A methionine with a long, flexible, oily side chain sits on a helix of the target, the bacterial sulfurtransferase complex subunit TusB. Beside it runs a mostly nonpolar surface, which an 80-residue minibinder faces with its third and fourth helices.

Target sequence: MLHLILNSPFQSQALAQALSYLQPEDELVLMQDAVIAASAPQWSEQLADIPLYVMQEDLQARGLHHRVGNVLDMAGLVALIAQKGSPRTWGG

Starting binder: MSARSRFLEEVARRIVSIVKSSDPEEARRRFREYRREIPREYSFRGELLVFLYQEGRRELSAAQREVLEELMAELIRAGQ

Backbone model:
């Protein structure tokens, strides 16, 4: 399953909750304010061994550079959804 | 193809038509109006996002596709 995370882990439990339900074949996409988790050292360390993606447009809009994860654009997100099925969204 | 998939394709064509026939501000307004008409069980399907992207590549200019992608992000945000 694909999990889409929308909120900063510093302001919401969305990422923490998604991680507690994560299955071995699952993947994460950090979107909107959640992209800070790929930049902030304390969260980047926790995410280092998890297959995850970070939306390029959201990083750029916030002036952030990711430390972990694979950068993804909308075309890449659509491809993942086509491969993995309908995602679950956390936060908003 | 399922009846749900056919419905979602039609929703995607309608949203792309809104973007194609509107300036960005009008497209956002008409999209939000139209979205209220979509039953909740259909409005947050990954299949809809796939259909939107594919139809947008067939029908829209690069500038119009940027507007469409903004609307797709709005659908994702609303998909809780």
């Amino acid at each position: 399953m694909l999990h889409l995370i929308l909120n900063s882990p510093f302001q919401s439990q969305a990422l923490a909750q998604a991680l507690s339900y994560l299955q071995p074949e699952d993947e994460l996409v950090l979107m909107q304010d959640a992209v800070i988790a790929a930049s902030a050292p304390q969260w980047s360390e926790q995410l280092a061994d998890i297959p995850l993606y970070v939306m390029q447009e959201d990083l750029q809009a916030r002036g952030l550079h990711h430390r972990v994860g694979n950068v993804l654009d909308m075309a890449g997100l659509v491809a993942l959804i086509a491969q993995k099925g309908s995602p679950r969204t956390w936060g908003g | 193809m399922s009846a749900r998939s056919r419905f979602l394709e039609e929703v995607a064509r309608r949203i792309v038509s809104i973007v194609k026939s509107s300036d960005p501000e009008e497209a956002r307004r008409r999209f939000r109006e139209y979205r209220r008409e979509i039953p909740r069980e259909y409005s947050f399907r990954g299949e809809l996002l796939v259909f939107l992207y594919q139809e947008g590549r067939r029908e829209l200019s690069a500038a119009q596709r940027e507007v469409l992608e903004e609307l797709m992000a709005e659908l994702i945000r609303a998909g809780q």

All structures and outcomes here are computed rather than measured, so real binding may differ.

That methionine is TusB M74, and the binder's E69 and M72 rest against it. Further along helix 4, I76 meets TusB L6 and M31. On helix 3, V50 and Y53 together cover TusB A75, V78, I81 and A82, while the backbone of G46 hydrogen-bonds to TusB S86. Target residues are always marked as TusB's, and all others belong to the binder. Each variant is made from, and compared with, the best design so far, called the template.

Where does E69L + Q80R stand relative to the starting template in binding TusB?

Prediction: Behind it. E69 lies near the like-charged TusB E57, and the terminal Q80 hydrogen-bonds to the backbone of TusB G91. Leucine should remove the charge repulsion, yet the variant has no reliable modelled placement, so neither change can be singled out.

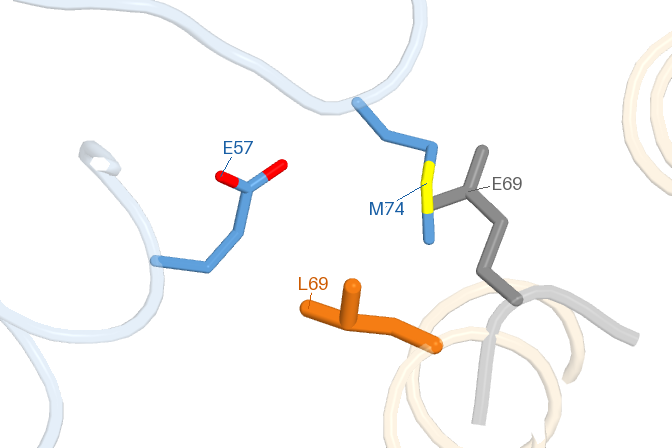
E69L near TusB E57 and M74, with the old side chain gray, the new one orange and target residues blue. Dashes in these pictures mark polar contacts in a single prediction; the text follows the consensus of the predictions, so the two can differ.

How does F7Y + R45F + F51L change affinity for the target?

Prediction: Probably raises it, and this variant becomes the template. Positions 7 and 51 make no lasting contact with TusB, and position 45 on helix 3 only grazes TusB S86, whether as arginine or phenylalanine. The contacts do not explain the gain.

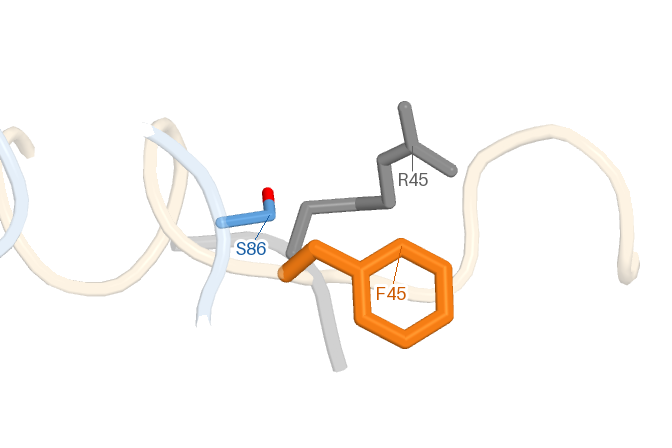
R45F beside TusB S86.

L49A + Y53F: keep or toss?

Prediction: Toss; expected binding is far worse. In the template, L49 brushes TusB V78 and I81, and Y53 lies against TusB M74, A75 and V78. The variant cannot be placed with confidence. Helix 3 may miss the leucine's bulk, the tyrosine's hydroxyl, or both.

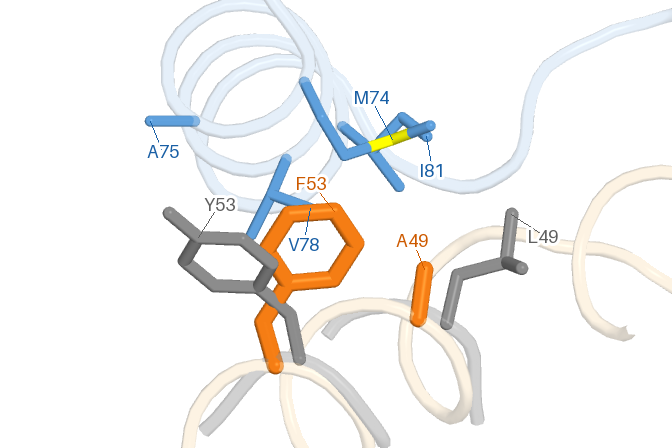
L49A and Y53F laid onto the template's pose, with TusB M74, A75, V78 and I81.

Where does Y42P + G46P stand against the template?

Prediction: Far ahead, and both prolines are carried forward. The binder shifts, and the backbone hydrogen bond to TusB S86 passes from position 46 to position 42, previously out of steady contact. P46 now rests on TusB I81 and G85, L49 settles on TusB V78 and I81, and I76 reaches TusB M74. Meanwhile, V50 eases off TusB A82 and Y53 off TusB V78. Proline restricts the backbone and offers a nonpolar ring, which may shape this end of helix 3 to suit the target's loop.

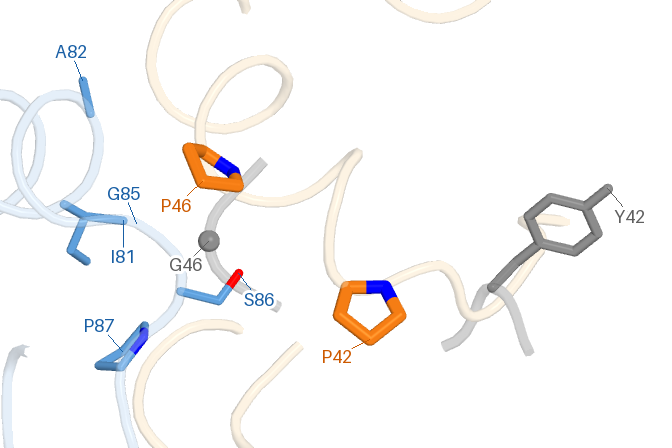
Y42P and G46P with TusB I81, A82, G85, S86 and P87.

What does S43R + A62P do to affinity?

Prediction: Probably raises it, giving a new template. Neither position holds a contact with the target before or after, although R77 on helix 4 gains one with TusB M31. The benefit may be indirect, perhaps through how the helices sit.

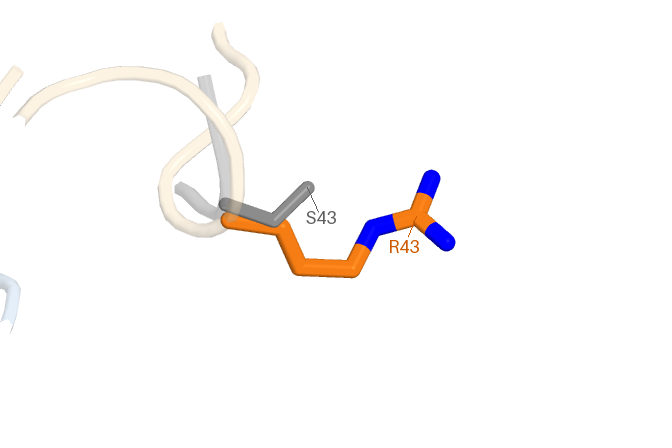
S43R, with no target residue near enough to draw.

F45D + P46G: keep or toss?

Prediction: Toss; modelled binding worsens greatly. Position 45 still only skims TusB S86, but the binder slips back toward its earlier arrangement. G46 takes the bond to TusB S86 from P42, L49 leaves TusB V78 and I81, and E69 again approaches TusB E57. This suggests that P42 alone cannot hold the newer pose, though the added negative charge may share the blame.

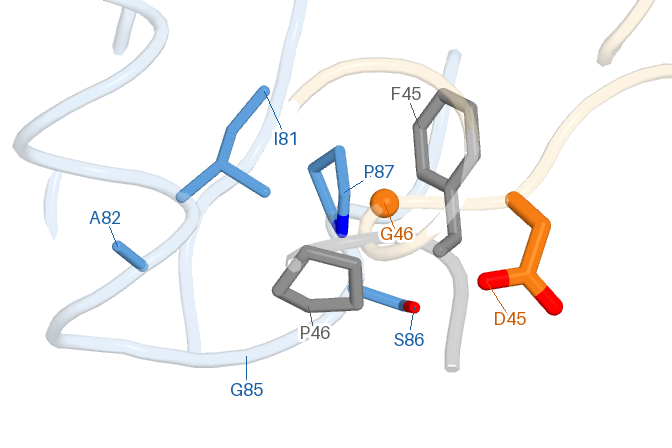
F45D and P46G with TusB I81, A82, G85, S86 and P87.

How does P42N + F45N + V50W compare with the template?

Prediction: Far behind, with no dependable pose. The changes replace the proline bonded to TusB S86, make position 45 polar, and put a large ring where valine lightly touches TusB V78 and A82. A looser backbone and crowding are both plausible causes.

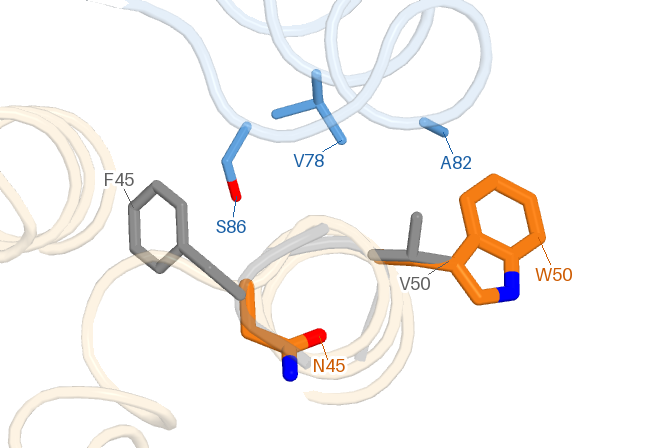
F45N and V50W laid onto the template's pose, with TusB V78, A82 and S86.

How does Y53F + R77L change affinity?

Prediction: Probably lowers it sharply. Phenylalanine keeps the tyrosine's contact with TusB A75. Leucine at 77 still touches TusB L6 and M31, but lacks the arginine's contact with TusB Q32 and its backbone hydrogen bond to TusB T89. Arginine's long stem and polar tip may suit this mixed patch, although a cost from Y53F cannot be excluded.

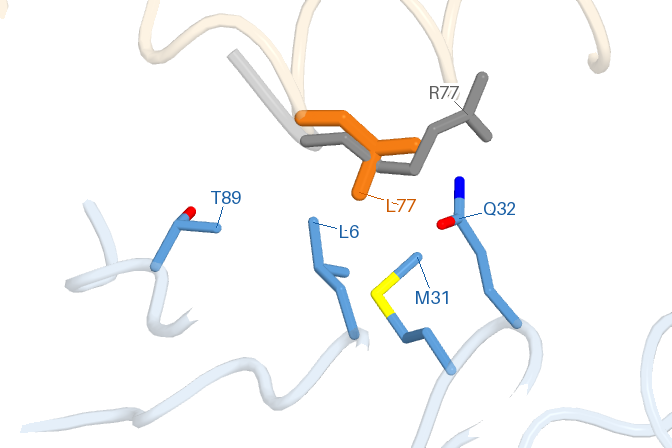
R77L among TusB L6, M31, Q32 and T89.

V50Y + E69L: keep or toss?

Prediction: Toss; computed binding is much poorer, and no clear docking emerges. The template's V50 sits just within reach of TusB V78 and A82, and E69 leans on TusB M74. Tyrosine may be too large for that space, but E69L also appears in an earlier losing variant.

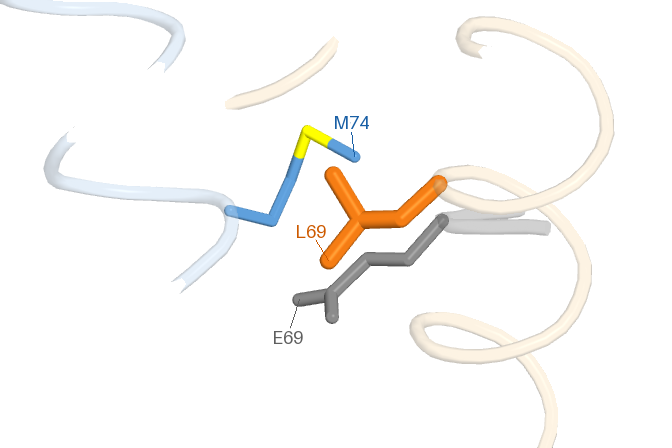
E69L laid onto the template's pose beside TusB M74.

Where does P42S alone stand relative to the template?

Prediction: Far behind. P42 hydrogen-bonds through its backbone to TusB S86, and with serine the binder's placement becomes uncertain. Serine has the same backbone carbonyl to offer, so proline's value probably lies in holding the chain in a suitable shape.

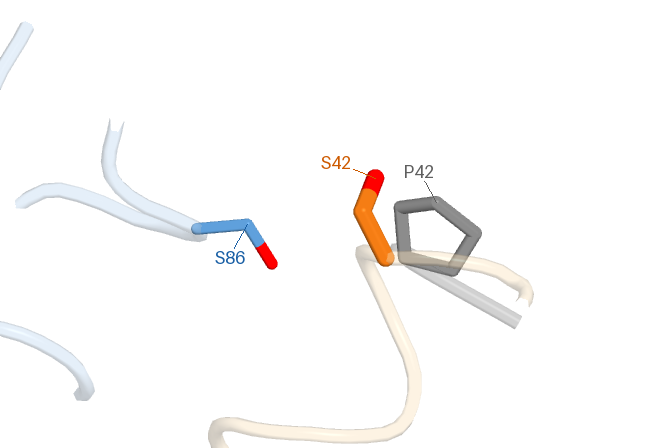
P42S laid onto the template's pose beside TusB S86.

What does V50W + I76V do to affinity?

Prediction: Probably lowers it a great deal. In the template, I76 nestles among TusB M74, L77 and I81, whereas the variant finds no settled position. Valine, one carbon smaller, may underfill that nonpolar spot, while tryptophan at 50 may crowd TusB V78 and A82.

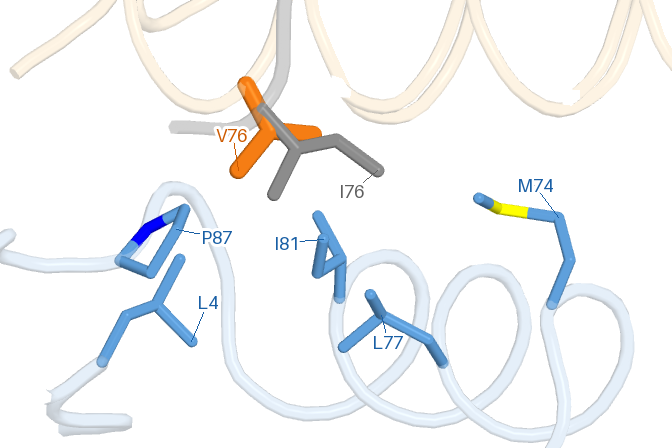
I76V laid onto the template's pose, with TusB L4, M74, L77, I81 and P87.

Y53R + I76L: keep or toss?

Prediction: Toss; expected binding falls steeply, leaving no trustworthy pose. Arginine brings a charge where tyrosine covers TusB A75. Leucine matches isoleucine in size but branches differently, and may fit TusB M74, L77 and I81 less well. Either could be responsible.

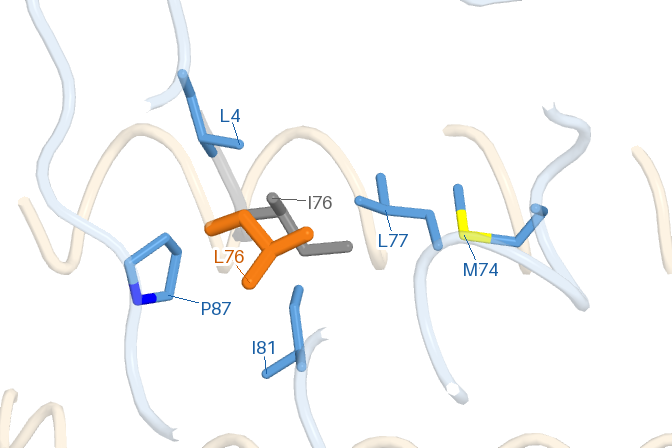
I76L laid onto the template's pose, with TusB L4, M74, L77, I81 and P87.

Where does Y53W + A73F stand against the template?

Prediction: Behind it. W53 adds TusB M74 to the contact with TusB A75, and F73 presses on TusB M31 and M74, where alanine hardly reaches the target. However, L49 loses TusB V78, and R77 loses TusB M31 and Q32. The larger rings seem to win their contacts at the expense of more useful ones.

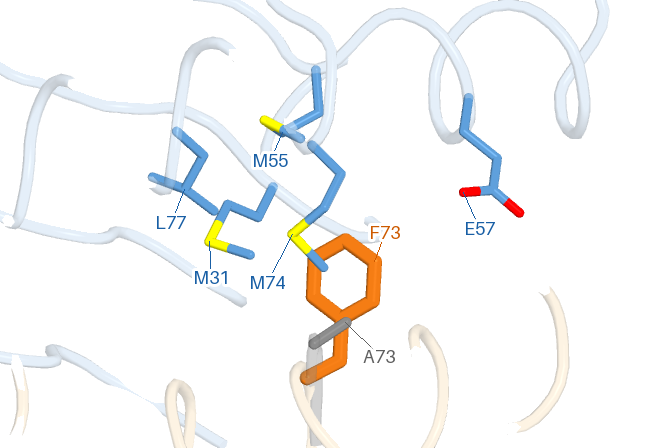
A73F with TusB M31, M55, E57, M74 and L77.

How does L49I change affinity for the target?

Prediction: Probably raises it, and the variant becomes the template. Leucine touches TusB V78 and I81, while isoleucine keeps only the first. Yet F45 now lies against TusB I81, and Y53 regains TusB V78. Branching closer to the backbone may let these helix 3 neighbours settle more snugly, so a change is best judged by its surroundings too.

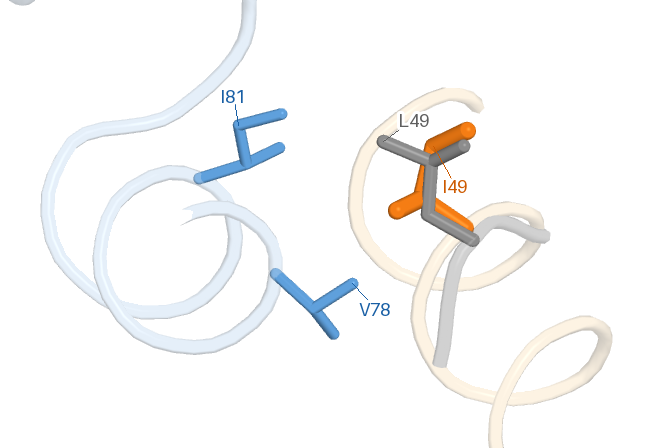
L49I beside TusB V78 and I81.

P42Q + I76F: keep or toss?

Prediction: Toss; modelled binding is far weaker, and the placement is unreliable. Losing the proline that bonds to TusB S86 could be enough, as P42S suggests. Phenylalanine may also be too bulky for isoleucine's place among TusB M74, L77 and I81.

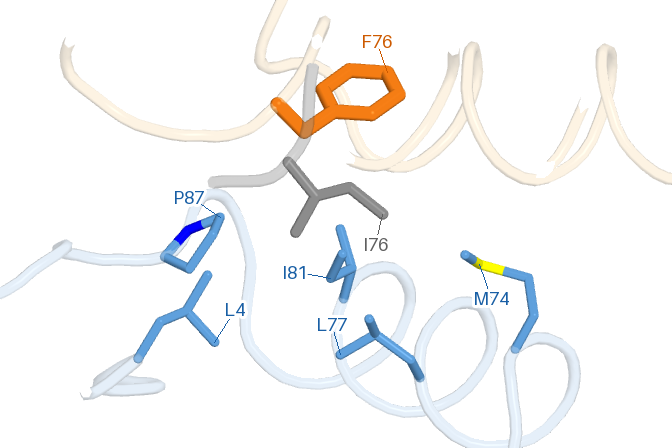
I76F laid onto the template's pose, with TusB L4, M74, L77, I81 and P87.

How does P46F + Y53V compare with the template?

Prediction: Far behind, with no convincing docking. The compact P46 fits against TusB I81 and G85, and Y53 spans TusB M74, A75 and V78. The variant plausibly puts too much bulk at the first spot and too little at the second.

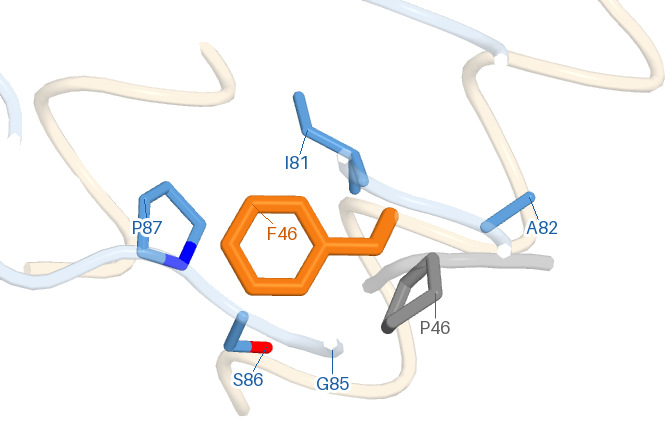
P46F laid onto the template's pose, with TusB I81, A82, G85, S86 and P87.

What does P42Y + I49L + M72E do to affinity?

Prediction: Probably lowers it greatly, and the pose is left in doubt. Two changes undo adopted residues, the proline facing TusB S86 and the isoleucine on TusB V78. The third puts a charge where M72 makes an oily contact with TusB M74. All three may contribute.

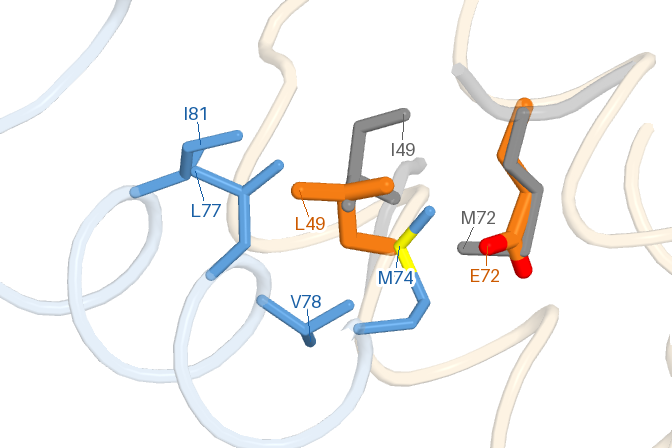
I49L and M72E laid onto the template's pose, with TusB M74, L77, V78 and I81.

S17E + E69A + I76V: keep or toss?

Prediction: Toss; computed binding is much worse, with no secure placement. S17 on helix 1 has no stable contact with the target, but E69 and I76 both touch TusB M74. Shortening the two together may leave that methionine poorly covered.

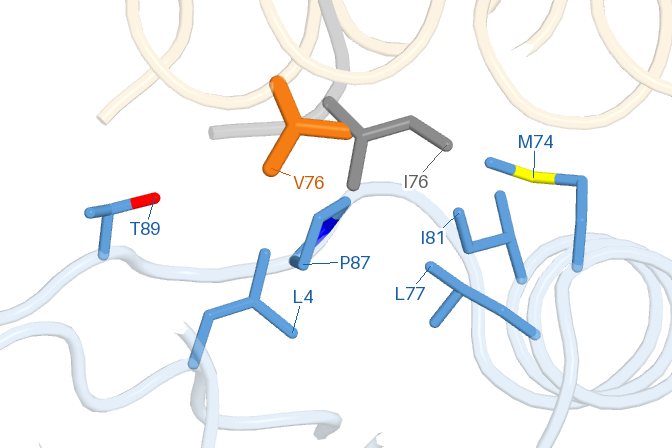
I76V laid onto the template's pose, with TusB residues including M74, L77 and I81.

Where does F45S + E55R stand relative to the template?

Prediction: Far behind. F45 now rests on TusB I81 and P87, a nonpolar surface that a small, polar serine is unlikely to cover. E55 makes no steady contact, though reversing its charge could disturb the binder itself. The variant gives no firm pose to separate these explanations.

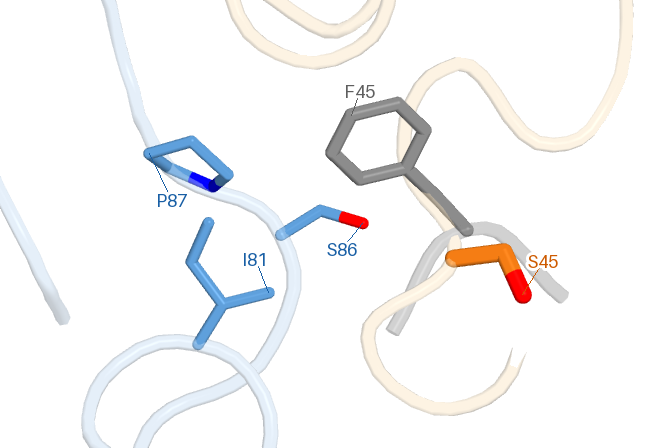
F45S laid onto the template's pose, with TusB I81, S86 and P87.

The best design overall is the template made by L49I. It carries F7Y + Y42P + S43R + R45F + G46P + L49I + F51L + A62P, has a confidently modelled interface, and is predicted to bind far better than the start.

Final binder: MSARSRYLEEVARRIVSIVKSSDPEEARRRFREYRREIPREPRFFPELIVLLYQEGRRELSPAQREVLEELMAELIRAGQ

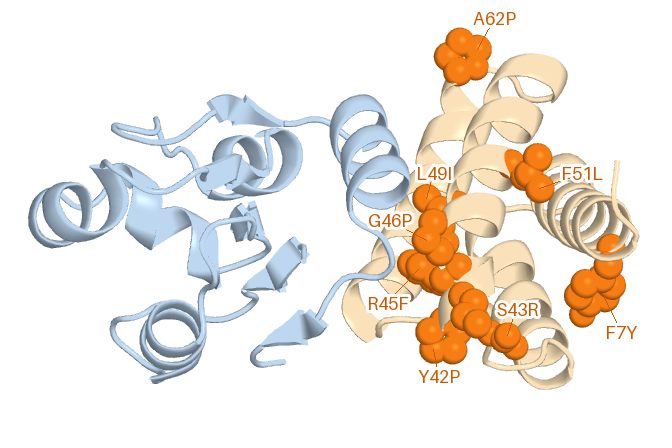
The final complex, with TusB pale blue, the binder pale orange and side chains that differ from the start as orange spheres.

On helix 3, the predictions favor prolines at 42 and 46, the first bonding through its backbone to TusB S86 and the second resting on TusB I81 and G85. They also favor phenylalanine at 45 over TusB I81 and P87, isoleucine at 49 on TusB V78, and tyrosine at 53 across TusB M74, A75 and V78. On helix 4, they favor keeping E69, M72 and I76 around TusB M74, with the long R77 reaching TusB L6, M31 and Q32 and bonding through its backbone to TusB T89. Only P42 and I49 are supported by single changes, and the other preferences are inferred from combinations.

The predictions disfavor variants that replace either interface proline, put polar or charged side chains at 45 or 72, add large rings at 50 or 73, or reshape 53 or 76. Modelled binding to this target appears to depend on a stiff backbone beside its loop and closely fitted nonpolar side chains along its helix, and extra bulk that displaces those contacts is best avoided.